# Interface edits in a nanobody designed against a cyanobacterial SH3 domain-containing protein

Target, an SH3 domain-containing protein from Cyanophyceae (possibly one domain of it): MPLRSSWLTKLGLVTLTIVSSFAIHSAVDAQARPWYRARCSFYGQNQPQASSIGCSVSQTSTRIVIEWDDGIVTTLELGWDGVWRSLPSQAGAQVNYYAASGEVAQVEIFSGPGQGLISINP

Starting nanobody: QVQLVESGGGLVQAGGSLRLSCAASGRNLNILLMGWFRQAPGKEREFVAVVYVETGYTDYAHSVKGRFTISRDNAKNTVYLQMNSLKPEDTAVYYCAVLVLGSGGKYHPYWGQGTQVTVSS

This is the structural model for those sequences.
């Protein structure tokens, strides 16, 4: 679960002429990731007490990345079937948002090593 | 209520190139993902490439990385797949796909009818 780009761990550097388009796409992706600071809490399996620490959150309509200040990274991506999944485990998840701001408020991960509830307070 | 029209398929010699295109049309389209899948005879449909519309980020199946390039026309809801260095194992029906955020916040996948790509040795 701590992988920042676990969905994309297969990325390699390719030096073919068409690779210039790949490099352009990579640069656009890096520049288009908005990050904001928050406090993040995790309620894990068999853990009645939440841990709250600082986190940095990047949010688009199809991808959520949470970099926890302890070094753990949570990555969620929206699949072609309309289901959010945590990566790399592919565990199903649900994302809820604050109505006023549209920022992510909660992420529930249904199975696997990251199973639990994440609350995000910007 | 989304129509997808694929074009650009055909017969090509190994080592050759083809460019597929897919135009999405419909009212009030909020497209989140545009991409390509393929299905060879006797095999399951497999992911080929995706572009994330909001960010422009792209991703590819391992088997096509470095040979295929997905791109999108910003002015139109049109996605392209440039396929270079084609191999006989790239022979398949190629399907355009989009994921749309509909009213009520629900996600709707749409699929094209497919275009045949045949790579001869």
């Amino acid at each position: 679960m701590p992988l920042r780009s676990s969905w994309l761990t297969k990325l390699g550097l390719v030096t073919l002429t068409i690779v210039s388009s790949f490099a352009i796409h990579s640069a656009v992706d890096a520049q288009a990731r908005p990050w904001y600071r928050a406090r993040c809490s995790f309620y894990g399996q068999n853990q009645p007490q939440a841990s709250s620490i600082g986190c940095s959150v990047s949010q688009t309509s199809t991808r959520i990345v949470i970099e926890w200040d302890d070094g753990i990274v949570t990555t969620l991506e929206l699949g072609w079937d309309g289901v959010w999944r945590s990566l790399p485990s592919q565990a199903g998840a649900q994302v809820n948002y604050y109505a006023a701001s549209g920022e992510v408020a909660q992420v529930e991960i249904f199975s696997g090593p990251g199973q639990g509830l994440i609350s995000i307070n910007p | 209520q989304v129509q997808l029209v694929e074009s650009g398929g055909g017969l090509v010699q190994a080592g050759g190139s083809l460019r597929l295109s897919c135009a999405a049309s419909g009212r009030n389209l909020n497209i989140l993902l545009m991409g390509w899948f393929r299905q060879a005879p006797g095999k399951e449909r497999e992911f080929v490439a995706v572009v994330y519309v909001e960010t422009g980020y792209t991703d590819y199946a391992h088997s096509v990385k470095g040979r295929f390039t997905i791109s999108r026309d910003n002015a139109k809801n049109t996605v392209y797949l440039q396929m270079n260095s084609l191999k006989p194992e790239d022979t398949a029906v190629y399907y355009c796909a989009v994921l749309v955020l509909g009213s009520g916040g629900k996600y709707h996948p749409y699929w094209g009818q497919g275009t045949q790509v045949t790579v001869s040795s």

All structures and binding outcomes described here are computed predictions, and none has been measured. Residues are numbered sequentially along each chain, not by an antibody scheme.

The site combines target strand residues, including T60, E77, L78, G82 and W84, with loop residues such as D29, S61, T62 and W80. In the starting model, binder L33, F37, V50, A97 and L99 gather around target W80. Binder L32, L33 and Y52 rest against target T62, and binder Y57 against target D29. Hydrogen bonds run from binder Y52, E54 and Y107 to target E77, S61 and W84, respectively.

Each variant is made by editing the incumbent, the best binder so far, and is compared with it.

## The base of CDR3

The first variant carries V98→I in CDR3, where the valine only grazes target W80. The call for this edit is that predicted binding rises sharply, and the variant becomes the incumbent.

The isoleucine touches W80 just as lightly, but the binder shifts on the target. In the new pose, binder Y52 lacks its hydrogen bond to target E77, and binder L32 and Y57 make only light contact. The added methyl group may act by adjusting how CDR3 sits, since direct contacts do not explain the gain.

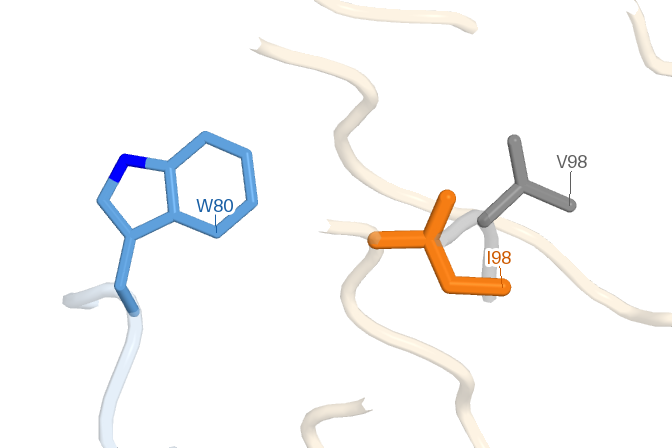
V98→I beside target W80, with the old side chain in gray, the new one in orange and the target in blue. In every panel, a dashed line is a polar contact in that particular model; the text counts only contacts that most of the models share.

## CDR1 and CDR2

L33→I and Y52→L are made together. Both original residues lie against target T62, and L33 also meets target W80. Taken as a pair, the edits are predicted to disfavor binding strongly, and the incumbent stays.

The variant cannot be placed on the target with confidence. Branching near the backbone at 33 or loss of the aromatic ring at 52 could spoil the fit around T62, but the effects cannot be separated.

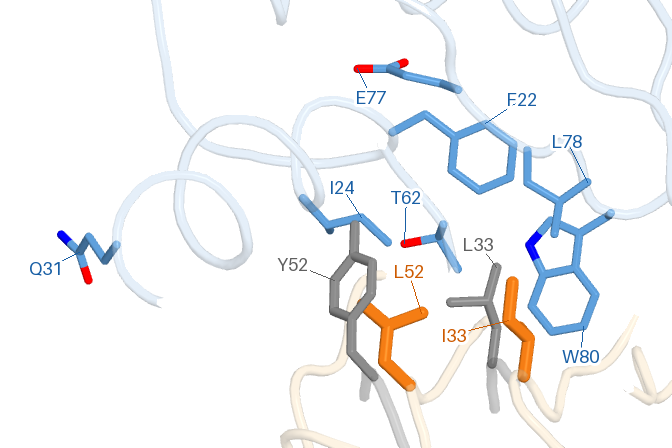
L33→I and Y52→L with nearby target residues, including T62, E77, L78 and W80.

T55→S removes a methyl group from a CDR2 threonine that brushes target Q31 and T60. With this edit, the binder is expected to hold the target far more loosely, so threonine is kept.

The pose moves, and the serine lies in slight contact with target R33 instead. Threonine restricts the backbone more than serine does, so it may help shape the turn that presents neighboring binder E54.

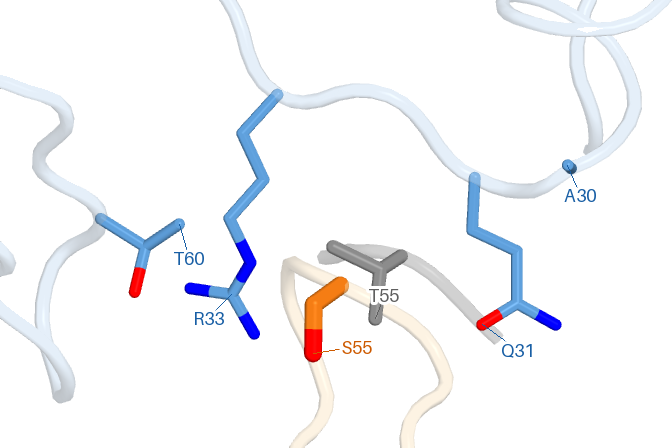
T55→S among target A30, Q31, R33 and T60.

The next variant combines L32→S with Y52→N. The leucine lightly touches target S61, T62 and L78, while the tyrosine sits against T62. Relative to the incumbent, the variant is predicted to bind far worse and is set aside.

No reliable pose emerges. Both edits replace a large side chain with a small polar one, which plausibly leaves too little nonpolar surface to cover target T62.

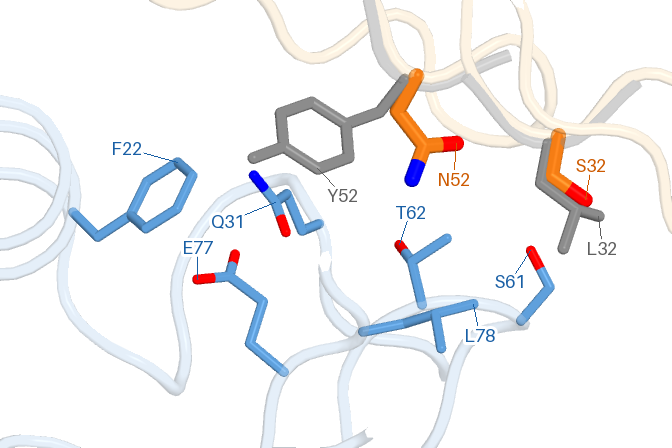
L32→S and Y52→N laid onto the earlier pose, near target S61, T62, E77 and L78.

D59→L replaces a CDR2 aspartate that has only marginal contact with target H25. The resulting nanobody is modelled as a much looser binder than the incumbent, and the aspartate stays.

Its position on the target is uncertain, and so faint an original contact does not account for the loss. Leucine removes a negative charge and the capacity for side-chain hydrogen bonds, either of which might matter at this edge of the interface.

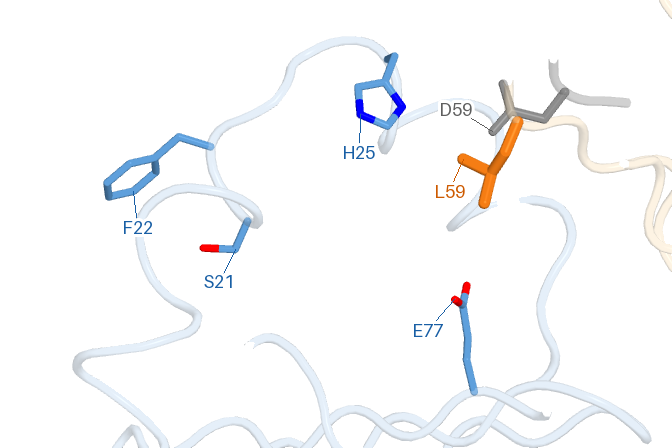
D59→L with target S21, F22, H25 and E77.

L33→N is paired with Y57→R. The leucine lies against target T62 and W80, and the tyrosine skims target Q31. Here the call is a steep fall in predicted binding, and neither edit is carried forward.

The complex has no dependable arrangement. Asparagine would put an amide where leucine offers hydrocarbon to the tryptophan ring, a likely cost, although the new positive charge at 57 could also contribute.

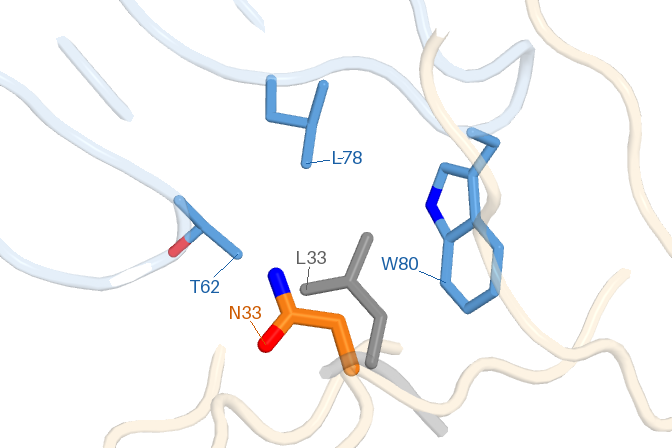
L33→N superposed on the earlier pose, with target T62, L78 and W80.

L32→V shortens the CDR1 side chain that just reaches target S61, T62 and L78. Taken on its own, the edit appears in the model to disfavor binding heavily, and leucine is retained.

The variant finds no well-defined pose. Because valine is also nonpolar, hydrophobicity alone seems insufficient here. Leucine's reach, or the loop shape it permits, may be what matters.

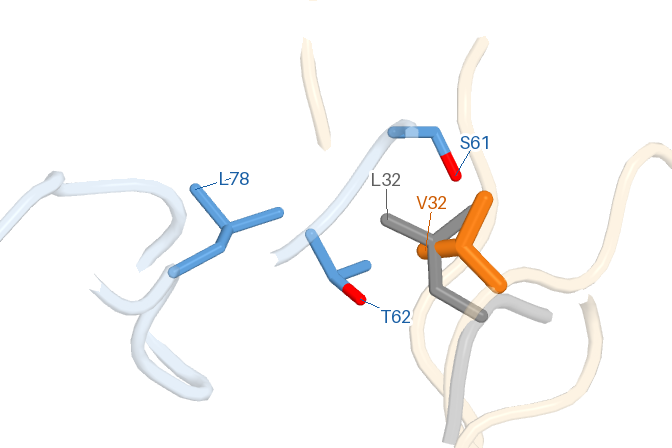
L32→V next to target S61, T62 and L78.

L33→F and Y52→E alter the leucine that contacts target T62 and W80 and the tyrosine that contacts T62. On this binder, the pair is predicted to loosen binding greatly, leaving the incumbent in place.

New contacts cannot be assigned with confidence. Phenylalanine may be too bulky and rigid for the space beside W80, and glutamate may be repelled by target E77. Either could be enough.

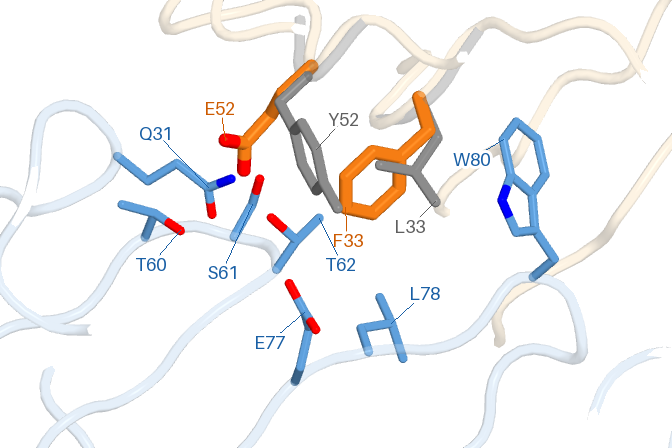
L33→F and Y52→E laid onto the earlier pose, with target residues including T62, E77 and W80.

L32→S returns, now with Y57→Q. The original contacts are light, from the leucine to target S61, T62 and L78 and from the tyrosine to target Q31. Relative to the incumbent, the expected binding is far worse, and both edits are dropped.

The placement of the binder is unresolved. The result agrees with the sensitivity of position 32 seen with valine, though the glutamine's share is unknown.

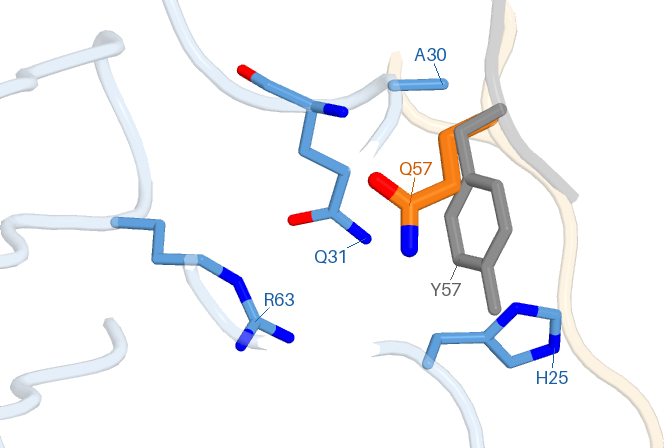
Y57→Q superposed on the earlier pose, near target H25, A30, Q31 and R63.

## The loops around target T62 and W80

L33→M in CDR1 comes with G104→D in CDR3. The leucine rests on target T62 and W80, whereas the glycine has no consistent target contact. The resulting nanobody is predicted to be a tighter binder, and it becomes the incumbent with both edits.

The pose shifts, with methionine lying against W80 but no longer closely against T62. Its flexible, unbranched side chain may adapt well to the indole ring. The aspartate makes no lasting contact either, but it could affect loop shape or charge, so the gain belongs to the pair.

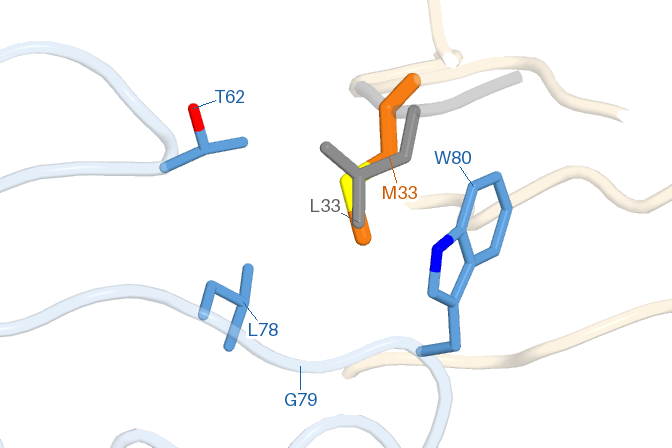
L33→M with target T62, L78, G79 and W80.

L32→P and Y57→L follow. In the incumbent, the leucine grazes target S61, T62 and L78, and the tyrosine grazes target D29. The call for this pair is that predicted binding goes down, so it is not adopted.

Proline keeps the same light contacts, while the new leucine at 57 has no steady partner. Binder M33 gains contact with target T62 and binder L99 with target G82, but binder Y107 loses its hydrogen bond to target W84. That loss may outweigh the added packing.

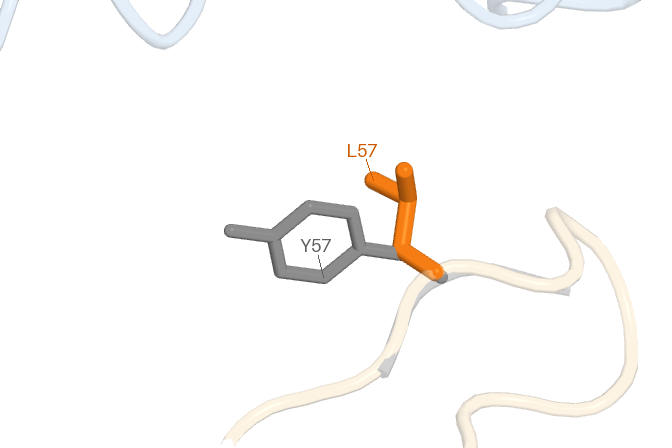
Y57→L with the old binder laid onto the new pose and no target residue close enough to be drawn.

L32→T is combined with P109→M. The leucine lightly meets target S61, T62 and L78, and the CDR3 proline just reaches target W80. Taken together, the edits are computed to disfavor binding strongly, and the incumbent is unchanged.

No trustworthy pose is obtained. Threonine is short and branched like valine and may fit position 32 poorly for the same reason. The effect of methionine at 109 is not isolated.

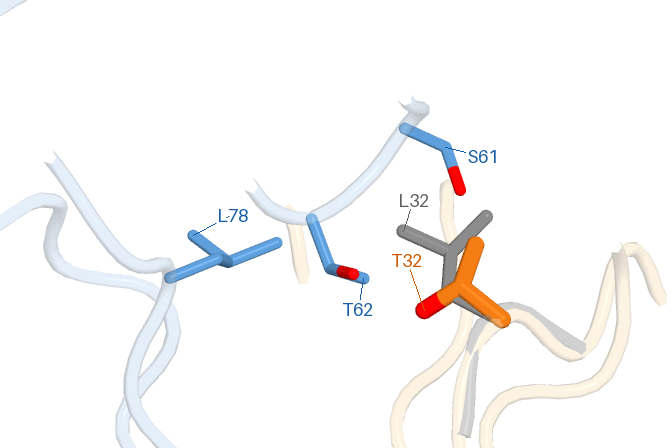
L32→T laid onto the earlier pose, beside target S61, T62 and L78.

H108→Y and P109→T change adjacent CDR3 residues. The histidine has no persistent target contact, and the proline brushes target W80. With these edits, the binder is predicted to hold the target more tightly, and the variant becomes the incumbent.

The threonine lies against W80 and hydrogen bonds to its backbone, while the tyrosine makes no steady contact. As the pose shifts, binder N30 gains a hydrogen bond to target D29, and binder E54 settles against target A32 and bonds to its backbone. Unlike proline, threonine can donate hydrogen bonds, which offers a plausible explanation, but an indirect contribution from position 108 remains possible.

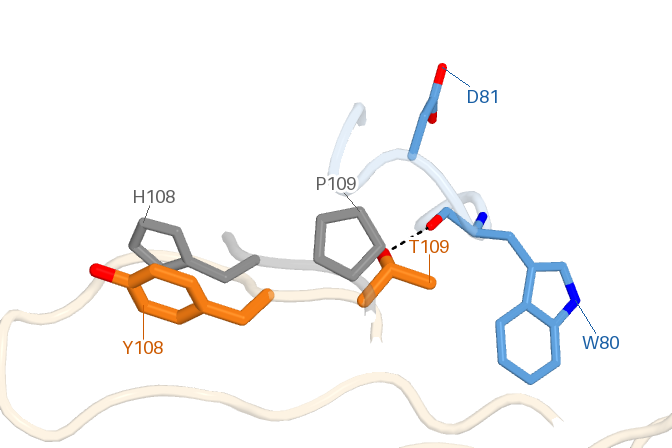
H108→Y and P109→T near target W80 and D81.

V50→Y is made with I98→V, which restores the starting residue. The CDR2 valine sits against target W80, and the isoleucine touches it only lightly. Relative to the incumbent, the variant is predicted to bind far worse and is discarded.

Both positions keep their respective contacts with W80. Binder Y52 regains its hydrogen bond to target E77, but target D29 loses its hydrogen bond with binder N30 and its packing with binder L101. The reversal undoes an earlier large gain and could explain the result, although tyrosine may also crowd W80.

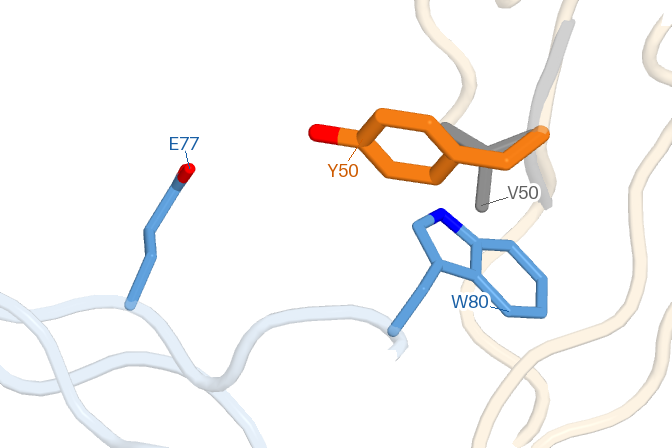
V50→Y with the old binder laid onto the new pose, showing target E77 and W80.

L32→Q is paired with Y107→F. The leucine now rests against target T62. The tyrosine lies along target A27, L78 and G82 and hydrogen bonds to target W84. The resulting nanobody is modelled as a much looser binder, and the incumbent stands.

Glutamine forms a hydrogen bond to target S61 in place of the T62 contact. Phenylalanine keeps L78 and G82 but loses A27 and the bond to W84. The links from binder N30, E54 and L101 to target D29, A32 and V28, respectively, are also reduced or lost. The missing hydroxyl, the missing leucine or both may unsettle the hold on this target loop.

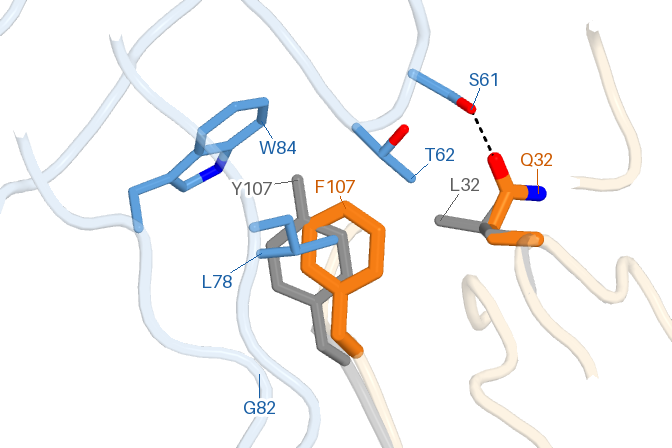
L32→Q and Y107→F with the old binder laid onto the new pose, showing target S61, T62, L78, G82 and W84.

## The complete interface

The best design overall carries L33→M, V98→I, G104→D, H108→Y and P109→T. It is predicted to bind far better than the starting nanobody, and its interface is modelled with confidence.

Final nanobody: QVQLVESGGGLVQAGGSLRLSCAASGRNLNILMMGWFRQAPGKEREFVAVVYVETGYTDYAHSVKGRFTISRDNAKNTVYLQMNSLKPEDTAVYYCAILVLGSDGKYYTYWGQGTQVTVSS

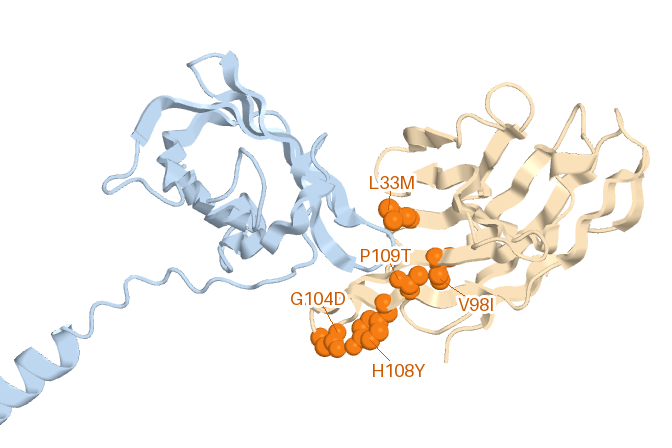
The whole final complex, with the target in pale blue, the binder in pale orange and the side chains that differ from the start as orange spheres.

The predictions favor a largely nonpolar pocket around target W80, formed by binder M33, F37, V50, A97 and L99, with T109 adding a hydrogen bond to the target backbone. Flexible methionine suits position 33, whereas variants with isoleucine, asparagine or phenylalanine fare poorly, although each was tested alongside another edit. Isoleucine at 98 is the only gain traced to a single edit.

Beside target T62, the predictions favor leucine at binder position 32 and tyrosine at 52. Every variant replacing either fares worse, though only L32→V isolates the effect. Around this core, the preferred design has hydrogen bonds from binder N30 to target D29, from E54 to target A32 and S61, and from Y107 to target W84, while binder L101 covers target V28 and D29.

The predictions argue against short or polar side chains at 32, and against serine at 55 or leucine at 59 despite the slight contacts there. With less certainty, because the edits are paired, they also argue against a bulky ring at 50, replacing the tyrosine at 57 and removing the hydroxyl at 107.